Interviewer: The target is UDP-galactopyranose mutase: MKTDILVVGAGFAGAVIAERFASHGKSVLVIDKRSHIGGNAFDELDSAGVLVHRYGPHIFHTNAPHVEEYLSQFTEWRRYEHRVLSSVEGNLYPVPINLQTINQLYSLSLDEEGVAAFFENVREKRTPIRNSEDIVLNNVGRDLCDKFFRNYTRKQWGLDLSELSPAVAGRIPVRTNSDDRYFTDNFQSMPAEGYTRMFERMLDHPNIRIELNTDFRNVRNKVDATQTFYSGPLDAYFDFCFGKLPYRSLSFRHEHFAQKEQYQPVGTVNYPNDYEYTRITEFKHLTGQSHSGTSIVREFPETTGDPYYPVPTSENQALYQSYKKLADAESGTFFIGRLAEYRYYNMDQVVAAALLLSSKLLNNPR

The starting minibinder is: EFDDEQLEALEPMLEMVFDDEELREFRRFLRGRGFKGNRESRREFRRNFDRFDEEILELLEDFLLSFGRNGFDDNFDIF

The predicted pose of the binder on its target:
């Protein structure tokens, strides 16, 4: 089979690449080993008619105006500002940790300046910063670390906070004000008809062919393409020649409640210290859908299963660098996206990267 | 200003698009000047990289803005 462009993976990276090259007159074949487009952002109606995210919540937010403009060609938006509560000792507290969290947890009535002084008093200074534990202790101290971070991290990663790079915890805001929005980006909205419908519009082009249930490893010698864009696991591309890259897997247990209109007060509740699952998401908060019942998902972190995201340790990065040397030497193949780059990207980051890459290649055809 | 950690996060994508010399220039600029996305910041960025196509600079600015924020991931968290 011959095509100008082969796209491996029908998630955000692959869909943007396919759309950009197809709109510039290239023939594009998109393959995915799954039975659906959208990658991990895939959403669908459950048996009760509630729109659910099959692979956990995907909440779009961005400060990038061209990313917003690009995606707006393929969806209308519903404004949604995500809020998360954490369950600690049977009570629910806002996260990221803010003024309300501190006052509620410690039975105080501090103002913003008082909360800043509280953090300065309880923090355990760490110099140099060597890991995520140092970040958390340096910012909020041991009690908040133990209540909100330590056990959640152990559950989510199978690792202690001290085993994670500073980059992981360094992105977590700590607030002295009452802002309880999980993200603070300028644009925070959900695709009005869901992600899958947006992907359908992105991939709806006469130059694009889609072959689902197709593993790249089984067809790589049967497709003749000028350029390949690969967004799958990097180790699988090279037949695991250096062994398996550790990826964290998730399992998702969906549940419908026909006799409740609302299960929890916000879109997501974290359970750092209880149960085997990390969090519960209720999709009607995310989508704004009207329905007499409601559907939730419980997330369970696992060490086996389909790769979901990288495990960020120095050993895993070293193994990735061995595969990256092979990838850099690979002629005619570009590696893009979370799995192929062994790096966590938000959806807007993946779109921005794919737009930049495709524009560079389309402007410099040589 | 972009620190070493932020630059490391950006570098894999930039390596796919730009050569080693271009990467050194971008790294030096971002480490020293940063990028805020406002009118002044965009003007300074464009002045320093005016040899690139305007479309590429616009998309690169958007790419930098997508990485320049602090905050949580859109479908993953560590707490």
């Amino acid at each position: 089979m011959k095509t100008d462009i082969l796209v491996v993976g029908a998630g955000f990276a692959g869909a943007v690449i396919a759309e950009r090259f197809a709109s510039h007159g290239k023939s594009v074949l998109v393959i995915d080993k799954r039975s659906h487009i959208g990658g991990n952002a895939f959403d669908e109606l459950d048996s009760a008619g509630v729109l659910v995210h099959r692979y956990g919540p995907h909440i779009f937010h961005t400060n990038a105006p061209h990313v917003e403009e690009y995606l707006s060609q393929f969806t209308e938006w519903r404004r949604y500002e995500h809020r998360v509560l954490s369950s600690v000792e049977g009570n629910l507290y806002p996260v990221p940790i803010n003024l309300q969290t501190i006052n509620q947890l410690y039975s105080l009535s501090l103002d913003e300046e008082g909360v800043a002084a509280f953090f300065e008093n309880v923090r355990e200074k760490r110099t140099p910063i060597r890991n995520s534990e140092d970040i958390v202790l340096n910012n909020v101290g041991r009690d908040l670390c133990d209540k909100f971070f330590r056990n959640y991290t152990r559950k989510q990663w199978g690792l202690d906070l001290s085993e994670l790079s500073p980059a992981v915890a360094g992105r977590i805001p700590v607030r002295t004000n009452s802002d309880d929005r999980y993200f603070t980006d300028n644009f925070q909205s959900m695709p009005a008809e869901g992600y899958t419908r947006m992907f359908e519009r992105m991939l709806d082009h006469p130059n694009i062919r889609i072959e689902l249930n197709t593993d790249f490893r089984n067809v790589r010698n049967k497709v003749d393409a000028t350029q390949t864009f690969y967004s799958g696991p990097l180790d699988a591309y090279f037949d695991f020649c250096f062994g398996k890259l550790p990826y964290r897997s998730l399992s998702f247990r969906h549940e419908h409640f026909a006799q409740k209109e609302q299960y929890q007060p916000v879109g997501t509740v974290n359970y750092p210290n209880d149960y085997e699952y990390t969090r519960i998401t209720e999709f009607k908060h995310l989508t704004g859908q009207s329905h007499s019942g409601t559907s939730i998902v419980r997330e369970f972190p696992e060490t086996t299963g389909d790769p979901y995201y990288p495990v960020p340790t120095s050993e895993n990065q070293a193994l990735y660098q061995s595969y990256k040397k092979l990838a850099d030497a690979e002629s005619g193949t570009f590696f893009i996206g979370r799995l192929a780059e062994y790096r966590y990207y938000n959806m807007d980051q993946v779109v921005a990267a794919a737009l930049l890459l495709s524009s560079k290649l389309l402007n410099n055809p040589r | 200003e972009f620190d070493d950690e932020q630059l490391e996060a950006l570098e894999p994508m930039l390596e796919m698009v730009f050569d080693d010399e271009e990467l050194r220039e971008f790294r030096r600029f971002l480490r020293g000047r940063g990028f805020k996305g406002n009118r002044e910041s965009r003007r300074e960025f464009r002045r320093n990289f005016d040899r690139f196509d305007e479309e590429i600079l616009e998309l690169l600015e958007d790419f930098l803005l997508s990485f320049g924020r602090n905050g949580f991931d859109d479908n993953f968290d560590i707490f």

Designer: All structures and binding effects here are computed by a model, not measured.

Interviewer: Would changing the binder's Met13 to Phe, Asp62 to Ser and Ile78 to Pro tighten or loosen its modelled grip?

Designer: Tighten it, by prediction, so this becomes the current lead. Phe13 keeps methionine's contact with target Ala353 and adds Leu357, while Pro78 keeps target Trp157 and adds Val168. Ser62 still hydrogen bonds to target His66. Broader hydrophobic contact may outweigh salt bridges lost elsewhere, but no single mutation can take the credit.

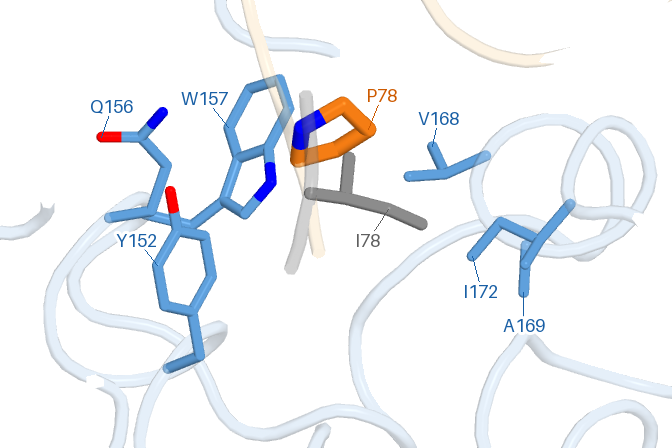
Ile78 to Pro, with the old side chain gray, the new one orange, and target residues including Trp157 and Val168 blue. Dashes in these pictures mark polar contacts in a single prediction; the discussion ignores those that don't recur across predictions.

Interviewer: Do Ser62 to Asp, Phe72 to Gln and Asp74 to Ser weaken or strengthen the computed grip?

Designer: Neither; the predicted grip is essentially unchanged, and the lead stays. Asp62 remains against target His66. Gln72 gives up some packing but bonds to the backbone of target Arg171. Ser74 trades several hydrogen bonds for contact with target Phe183, suggesting those bonds are dispensable.

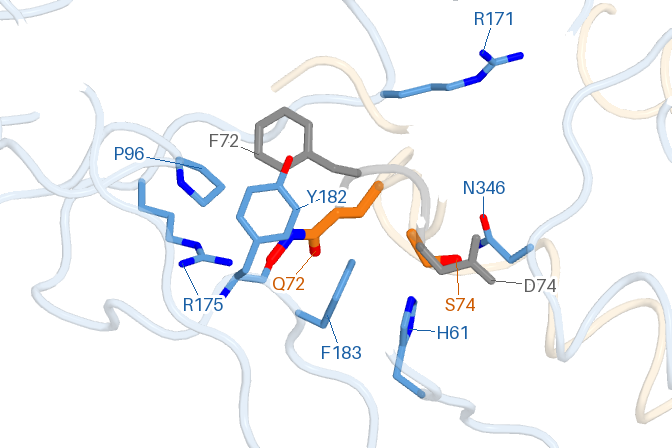
Asp74 to Ser and Phe72 to Gln, with target Pro96, Arg171 and Phe183.

Interviewer: Is weaker binding expected with Leu60 to Lys, Phe67 to Leu and Asp77 to Glu?

Designer: Yes, far weaker binding is predicted, and the model cannot place the binder reliably. In the lead, Leu60 rests on target Leu356, Phe67 on target Tyr345, and Asp77 hydrogen bonds to target Tyr182. Putting a charge against leucine is one plausible cause.

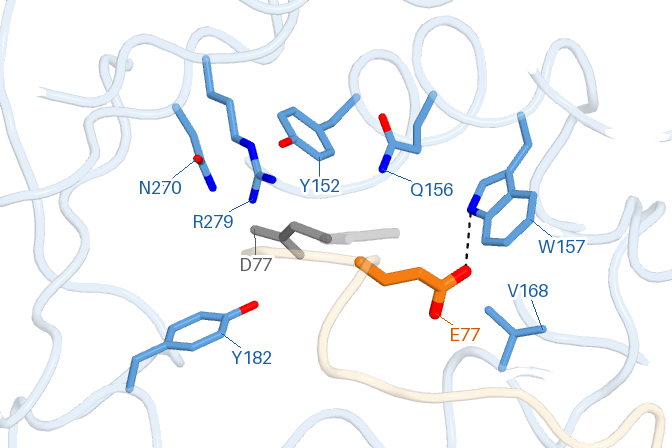
Asp77 to Glu, with target Tyr152, Tyr182 and Asn270.

Interviewer: Would Val17 to Asn and Asp73 to Phe tighten or loosen the computed hold?

Designer: Loosen it greatly, the model predicts. Asn17 brings a polar amide against target Leu356 and loses valine's contact with Leu357. Phe73 still touches target Arg171 but cannot form aspartate's salt bridge. Either change could contribute.

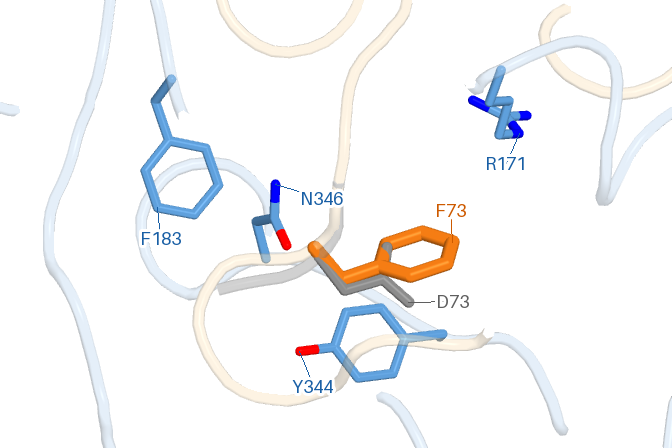
Asp73 to Phe, with target Arg171 and Tyr344.

Interviewer: Is the predicted grip weaker or stronger with Glu55 to Leu, Asp74 to Ile and Phe76 to Leu?

Designer: Neither, as modelled, although the binder shifts position. Leu55 loses the hydrogen bond to target Ser359. Ile74 exchanges aspartate's hydrogen bonds for contact with target Trp157, and Leu76 moves to target Phe183. The binder's tail seems able to settle in different ways. The lead stays.

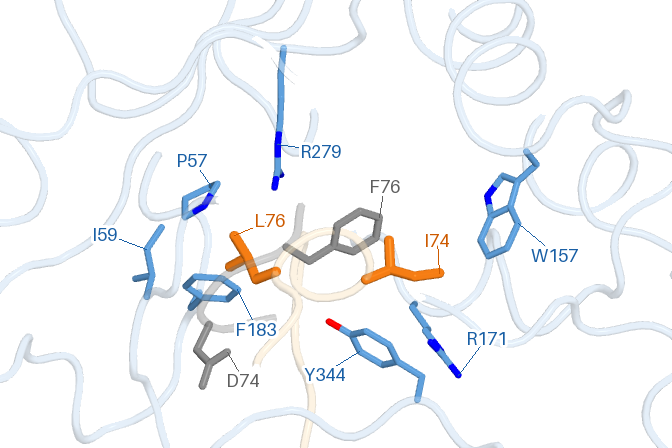
Asp74 to Ile and Phe76 to Leu, with target Trp157 and Phe183 and the old binder overlaid on the new pose.

Interviewer: Is poorer binding predicted from Ser66 to Ala, Asp73 to Pro and Phe76 to Asp?

Designer: No, comparable binding is expected, so the lead stands. Ala66 keeps serine's contacts with target Asp348 and Gln349. Asp76 loses the aromatic packing, and Pro73 the salt bridge to target Arg171. That bridge appears optional, which casts suspicion on Asn17 in the earlier trial, though Phe73's bulk could also matter.

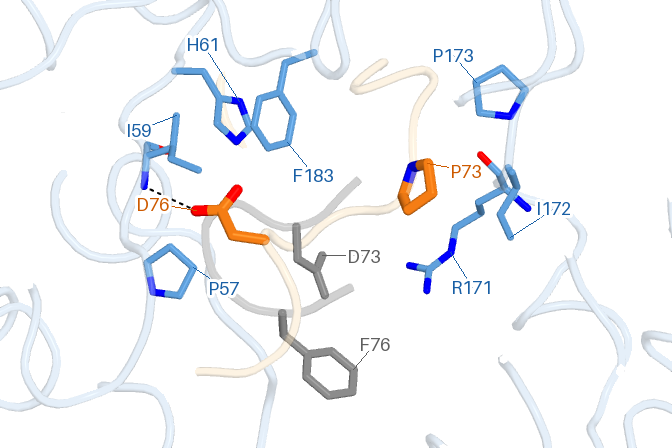
Phe76 to Asp and Asp73 to Pro, with target His61, Arg171 and Phe183.

Interviewer: Would Leu10 to Arg, Phe63 to Lys and Leu65 to Asn tighten or loosen the modelled grip?

Designer: Loosen it sharply, by prediction, leaving no dependable bound arrangement. The lead's Leu10 and Leu65 only graze the target, whereas Phe63 lies on target Ala352, Ala353 and Leu356. Replacing that ring with a charge on a nonpolar surface is the likeliest problem.

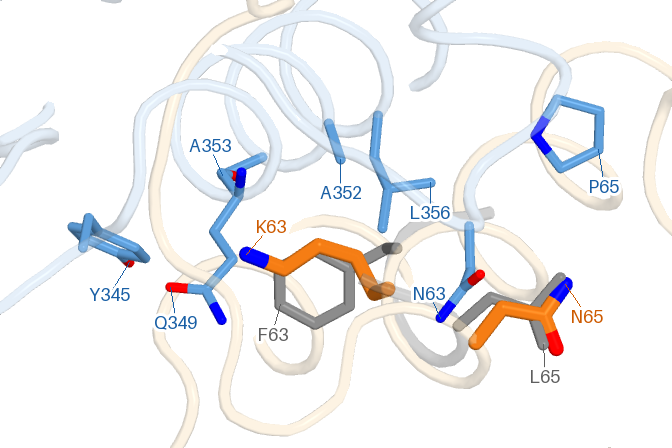
Phe63 to Lys and Leu65 to Asn, overlaid on the earlier pose, with target Pro65, Ala352, Ala353 and Leu356.

Interviewer: Do Ile56 to Val, Ser66 to Ala and Asn75 to Asp weaken or strengthen predicted binding?

Designer: They strengthen it in the model, and all three enter the current lead. Val56 keeps its contacts, and Ala66 stays on target Gln349. Asp75 retains asparagine's hydrogen bonds and adds a salt bridge to target Arg338. Adding charge with little change of shape may explain the gain, though binder Arg69 also gains bridges to target Asp185 and Asp348.

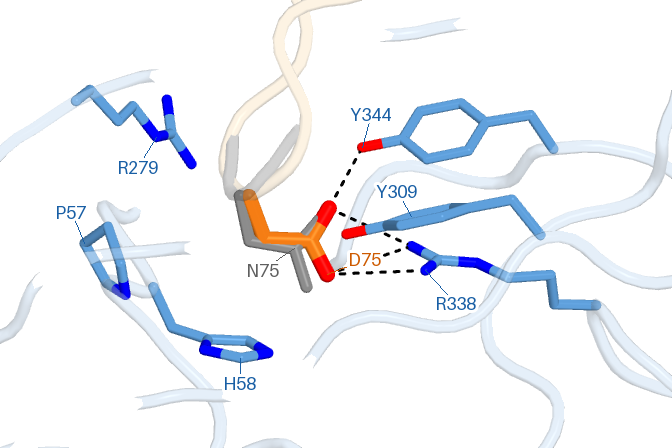
Asn75 to Asp, with target His58, Arg338 and Tyr344.

Interviewer: Would a weaker binder be expected from Asp53 to Leu, Phe76 to Tyr and Asp77 to Thr?

Designer: Yes, a much weaker one is predicted, with no trustworthy placement. In the lead, Asp53 only brushes target Asn363, Phe76 contacts target Trp157 and Tyr309, and Asp77 bonds to target Tyr182 and Asn270. Position 76 has tolerated larger changes, so the other two look more suspect.

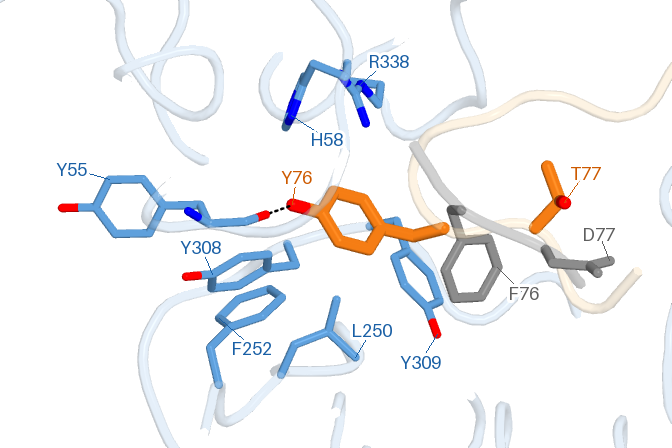
Phe76 to Tyr and Asp77 to Thr, with target Leu250, Tyr308 and Tyr309.

Interviewer: Would Phe13 to Trp, Phe18 to Ser and Glu58 to Asp tighten or loosen the modelled hold?

Designer: Loosen it, the prediction says. Trp13 reaches more of the target than phenylalanine does, but Ser18 loses the ring's packing on target Leu356 and Lys360, and Asp58 loses a backbone hydrogen bond to target His66. Binder Met16 also leaves target Phe334 and Phe335. These losses may outweigh the larger ring's gains.

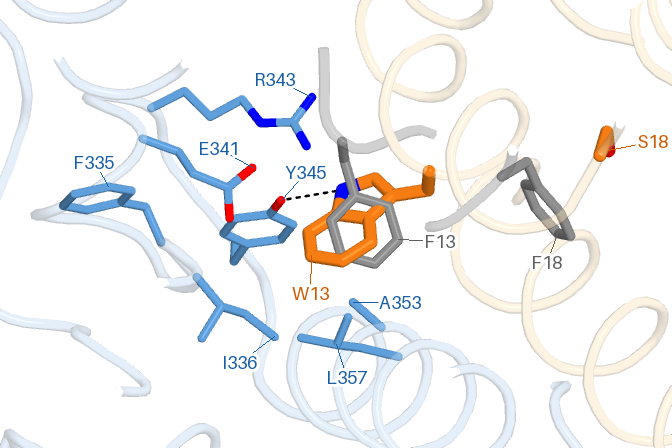
Phe13 to Trp and Phe18 to Ser, with target Ile336, Tyr345, Ala353 and Leu357.

Interviewer: Do Asp53 to Ala, Ser62 to Ala and Asp77 to Gly weaken or strengthen the computed grip?

Designer: They weaken the predicted grip. Ala53 settles against target Asn363, but Ala62 loses the hydrogen bonds to target His66, and Gly77 those to target Tyr182 and Asn270. Removing these polar groups probably costs more than the new packing returns.

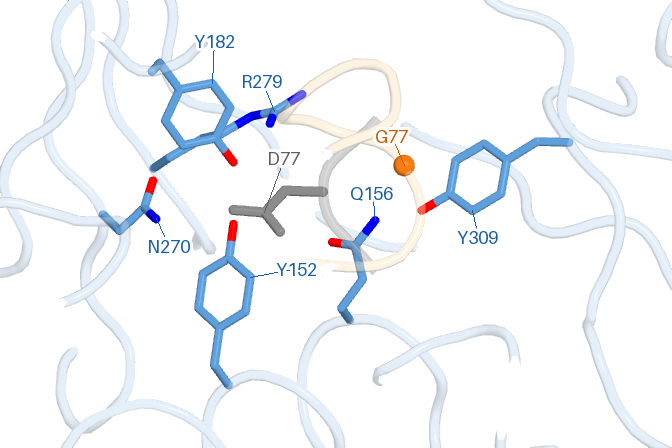
Asp77 to Gly, with target Gln156, Tyr182 and Asn270.

Interviewer: Are Glu55 to Asp, Phe63 to His and Phe67 to Leu predicted to give poorer binding than the current lead?

Designer: Yes, far poorer binding is expected, and the binder's position becomes uncertain. Glu55's bond to target Ser359 has seemed expendable, so I suspect the phenylalanines, which in the lead cover target Tyr345, Gln349, Ala352, Ala353 and Leu356. Histidine is more polar, and leucine lacks the broad flat face.

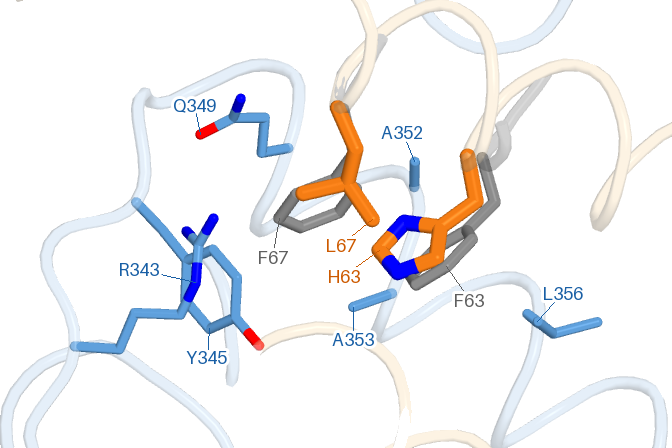
Phe63 to His and Phe67 to Leu, with target Tyr345, Gln349 and Leu356.

Interviewer: Would Asp53 to Leu and Glu58 to Lys tighten or loosen the predicted grip?

Designer: Loosen it severely, as computed, with no reliable bound structure. The lead's Glu58 lies against target His66, and Asp53 hardly meets the target, so the contacts don't explain a loss this large. Both trials containing Leu53 fare badly, hinting at an effect on the binder's own loop.

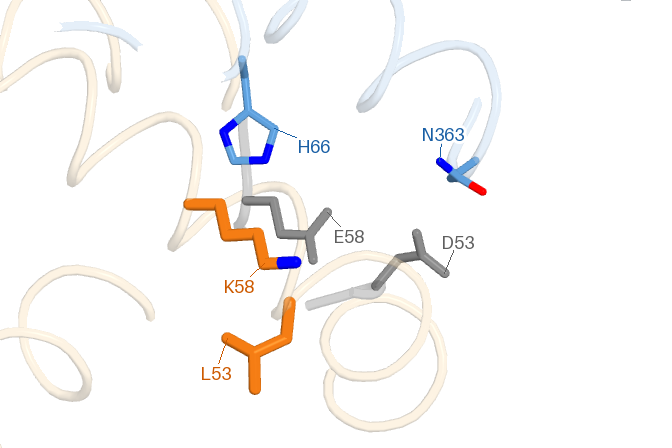
Glu58 to Lys and Asp53 to Leu, with target His66 and Asn363.

Interviewer: Is predicted binding weakened or strengthened by Phe13 to Leu and Phe72 to Gln?

Designer: Weakened, in the model. Leu13 still touches target Ala353, but nearby binder residues lose contact with target Arg343 and Phe335. Gln72 leaves target Pro96 yet gains hydrogen bonds. Since Gln72 also appears in a neutral trial, the smaller side chain at 13 is the likelier cause.

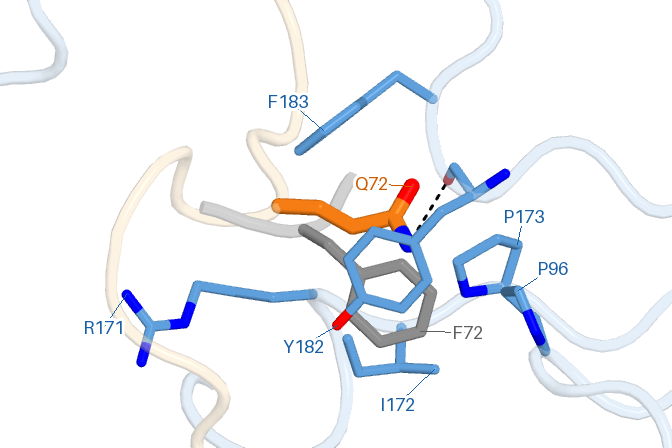
Phe72 to Gln, with target Pro96, Pro173 and Tyr182.

Interviewer: Would weaker binding be expected with Glu55 to Gln, Glu58 to Arg and Phe72 to Trp?

Designer: No, comparable binding is predicted, and the lead is kept. Gln55 loses the bond to target Ser359, while Trp72 adds contact with target Ile172 and Phe183. Arg58 preserves glutamate's contacts with target His66, so positive charge there seems tolerable, which further implicates Leu53 in the earlier loss.

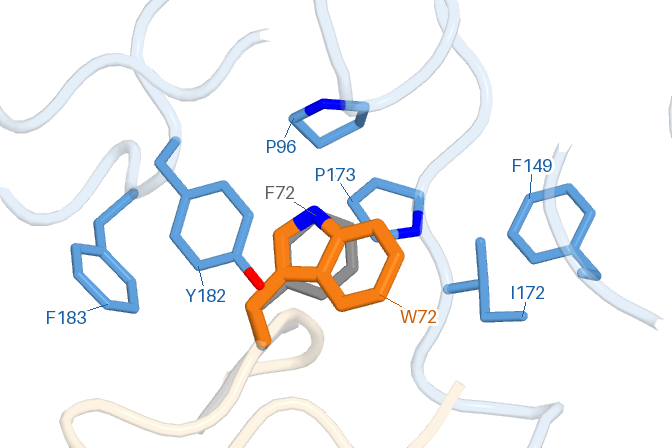
Phe72 to Trp, with target Ile172, Tyr182 and Phe183.

Interviewer: Would Met16 to Gln and Phe49 to Met tighten or loosen the computed hold?

Designer: Tighten it, by prediction, and both are carried forward. Gln16 gives up target Leu357 but stays against Phe334 and Phe335. It gains a hydrogen bond to the backbone of target Phe335, and its own backbone bonds to target Arg366. An amide of similar length to methionine plausibly suits this spot. Position 49 has no consistent target contact before or after, though an indirect effect is possible.

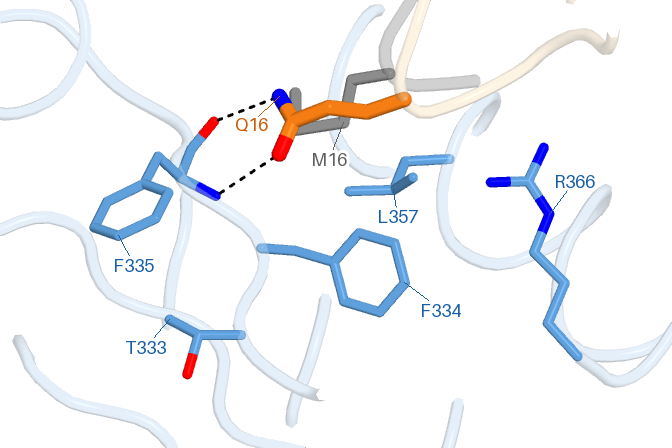
Met16 to Gln, with target Phe334, Phe335 and Arg366.

Interviewer: Which design is best overall?

Designer: That one, with a confidently modelled interface and far better predicted binding than the start: EFDDEQLEALEPFLEQVFDDEELREFRRFLRGRGFKGNRESRREFRRNMDRFDEEVLELLESFLLAFGRNGFDDDFDPF

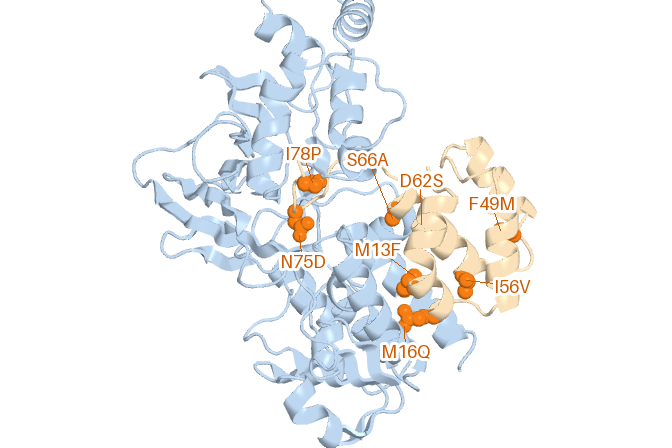
The final complex, with the target pale blue, the binder pale orange, and side chains that differ from the start as orange spheres.

Interviewer: What does this target want from a binder?

Designer: The predictions favor hydrophobic cover over the target's surface from Tyr345 to Lys360, supplied by binder Phe13, Val17, Phe18, Leu60, Phe63 and Phe67. Around that, they favor well-placed polar groups: Gln16 at the backbone of target Phe335, serine or aspartate at 62 beside target His66, Asp75 opposite target Arg338, and Asp77 by target Tyr182. Binder positions 55, 58, 72, 73, 74 and 76 each accept some substitutions.

They disfavor charged, polar or smaller side chains in the hydrophobic patch, and replacing binder Asp53 or Asp77. Because every trial combines mutations, each of these preferences remains an inference.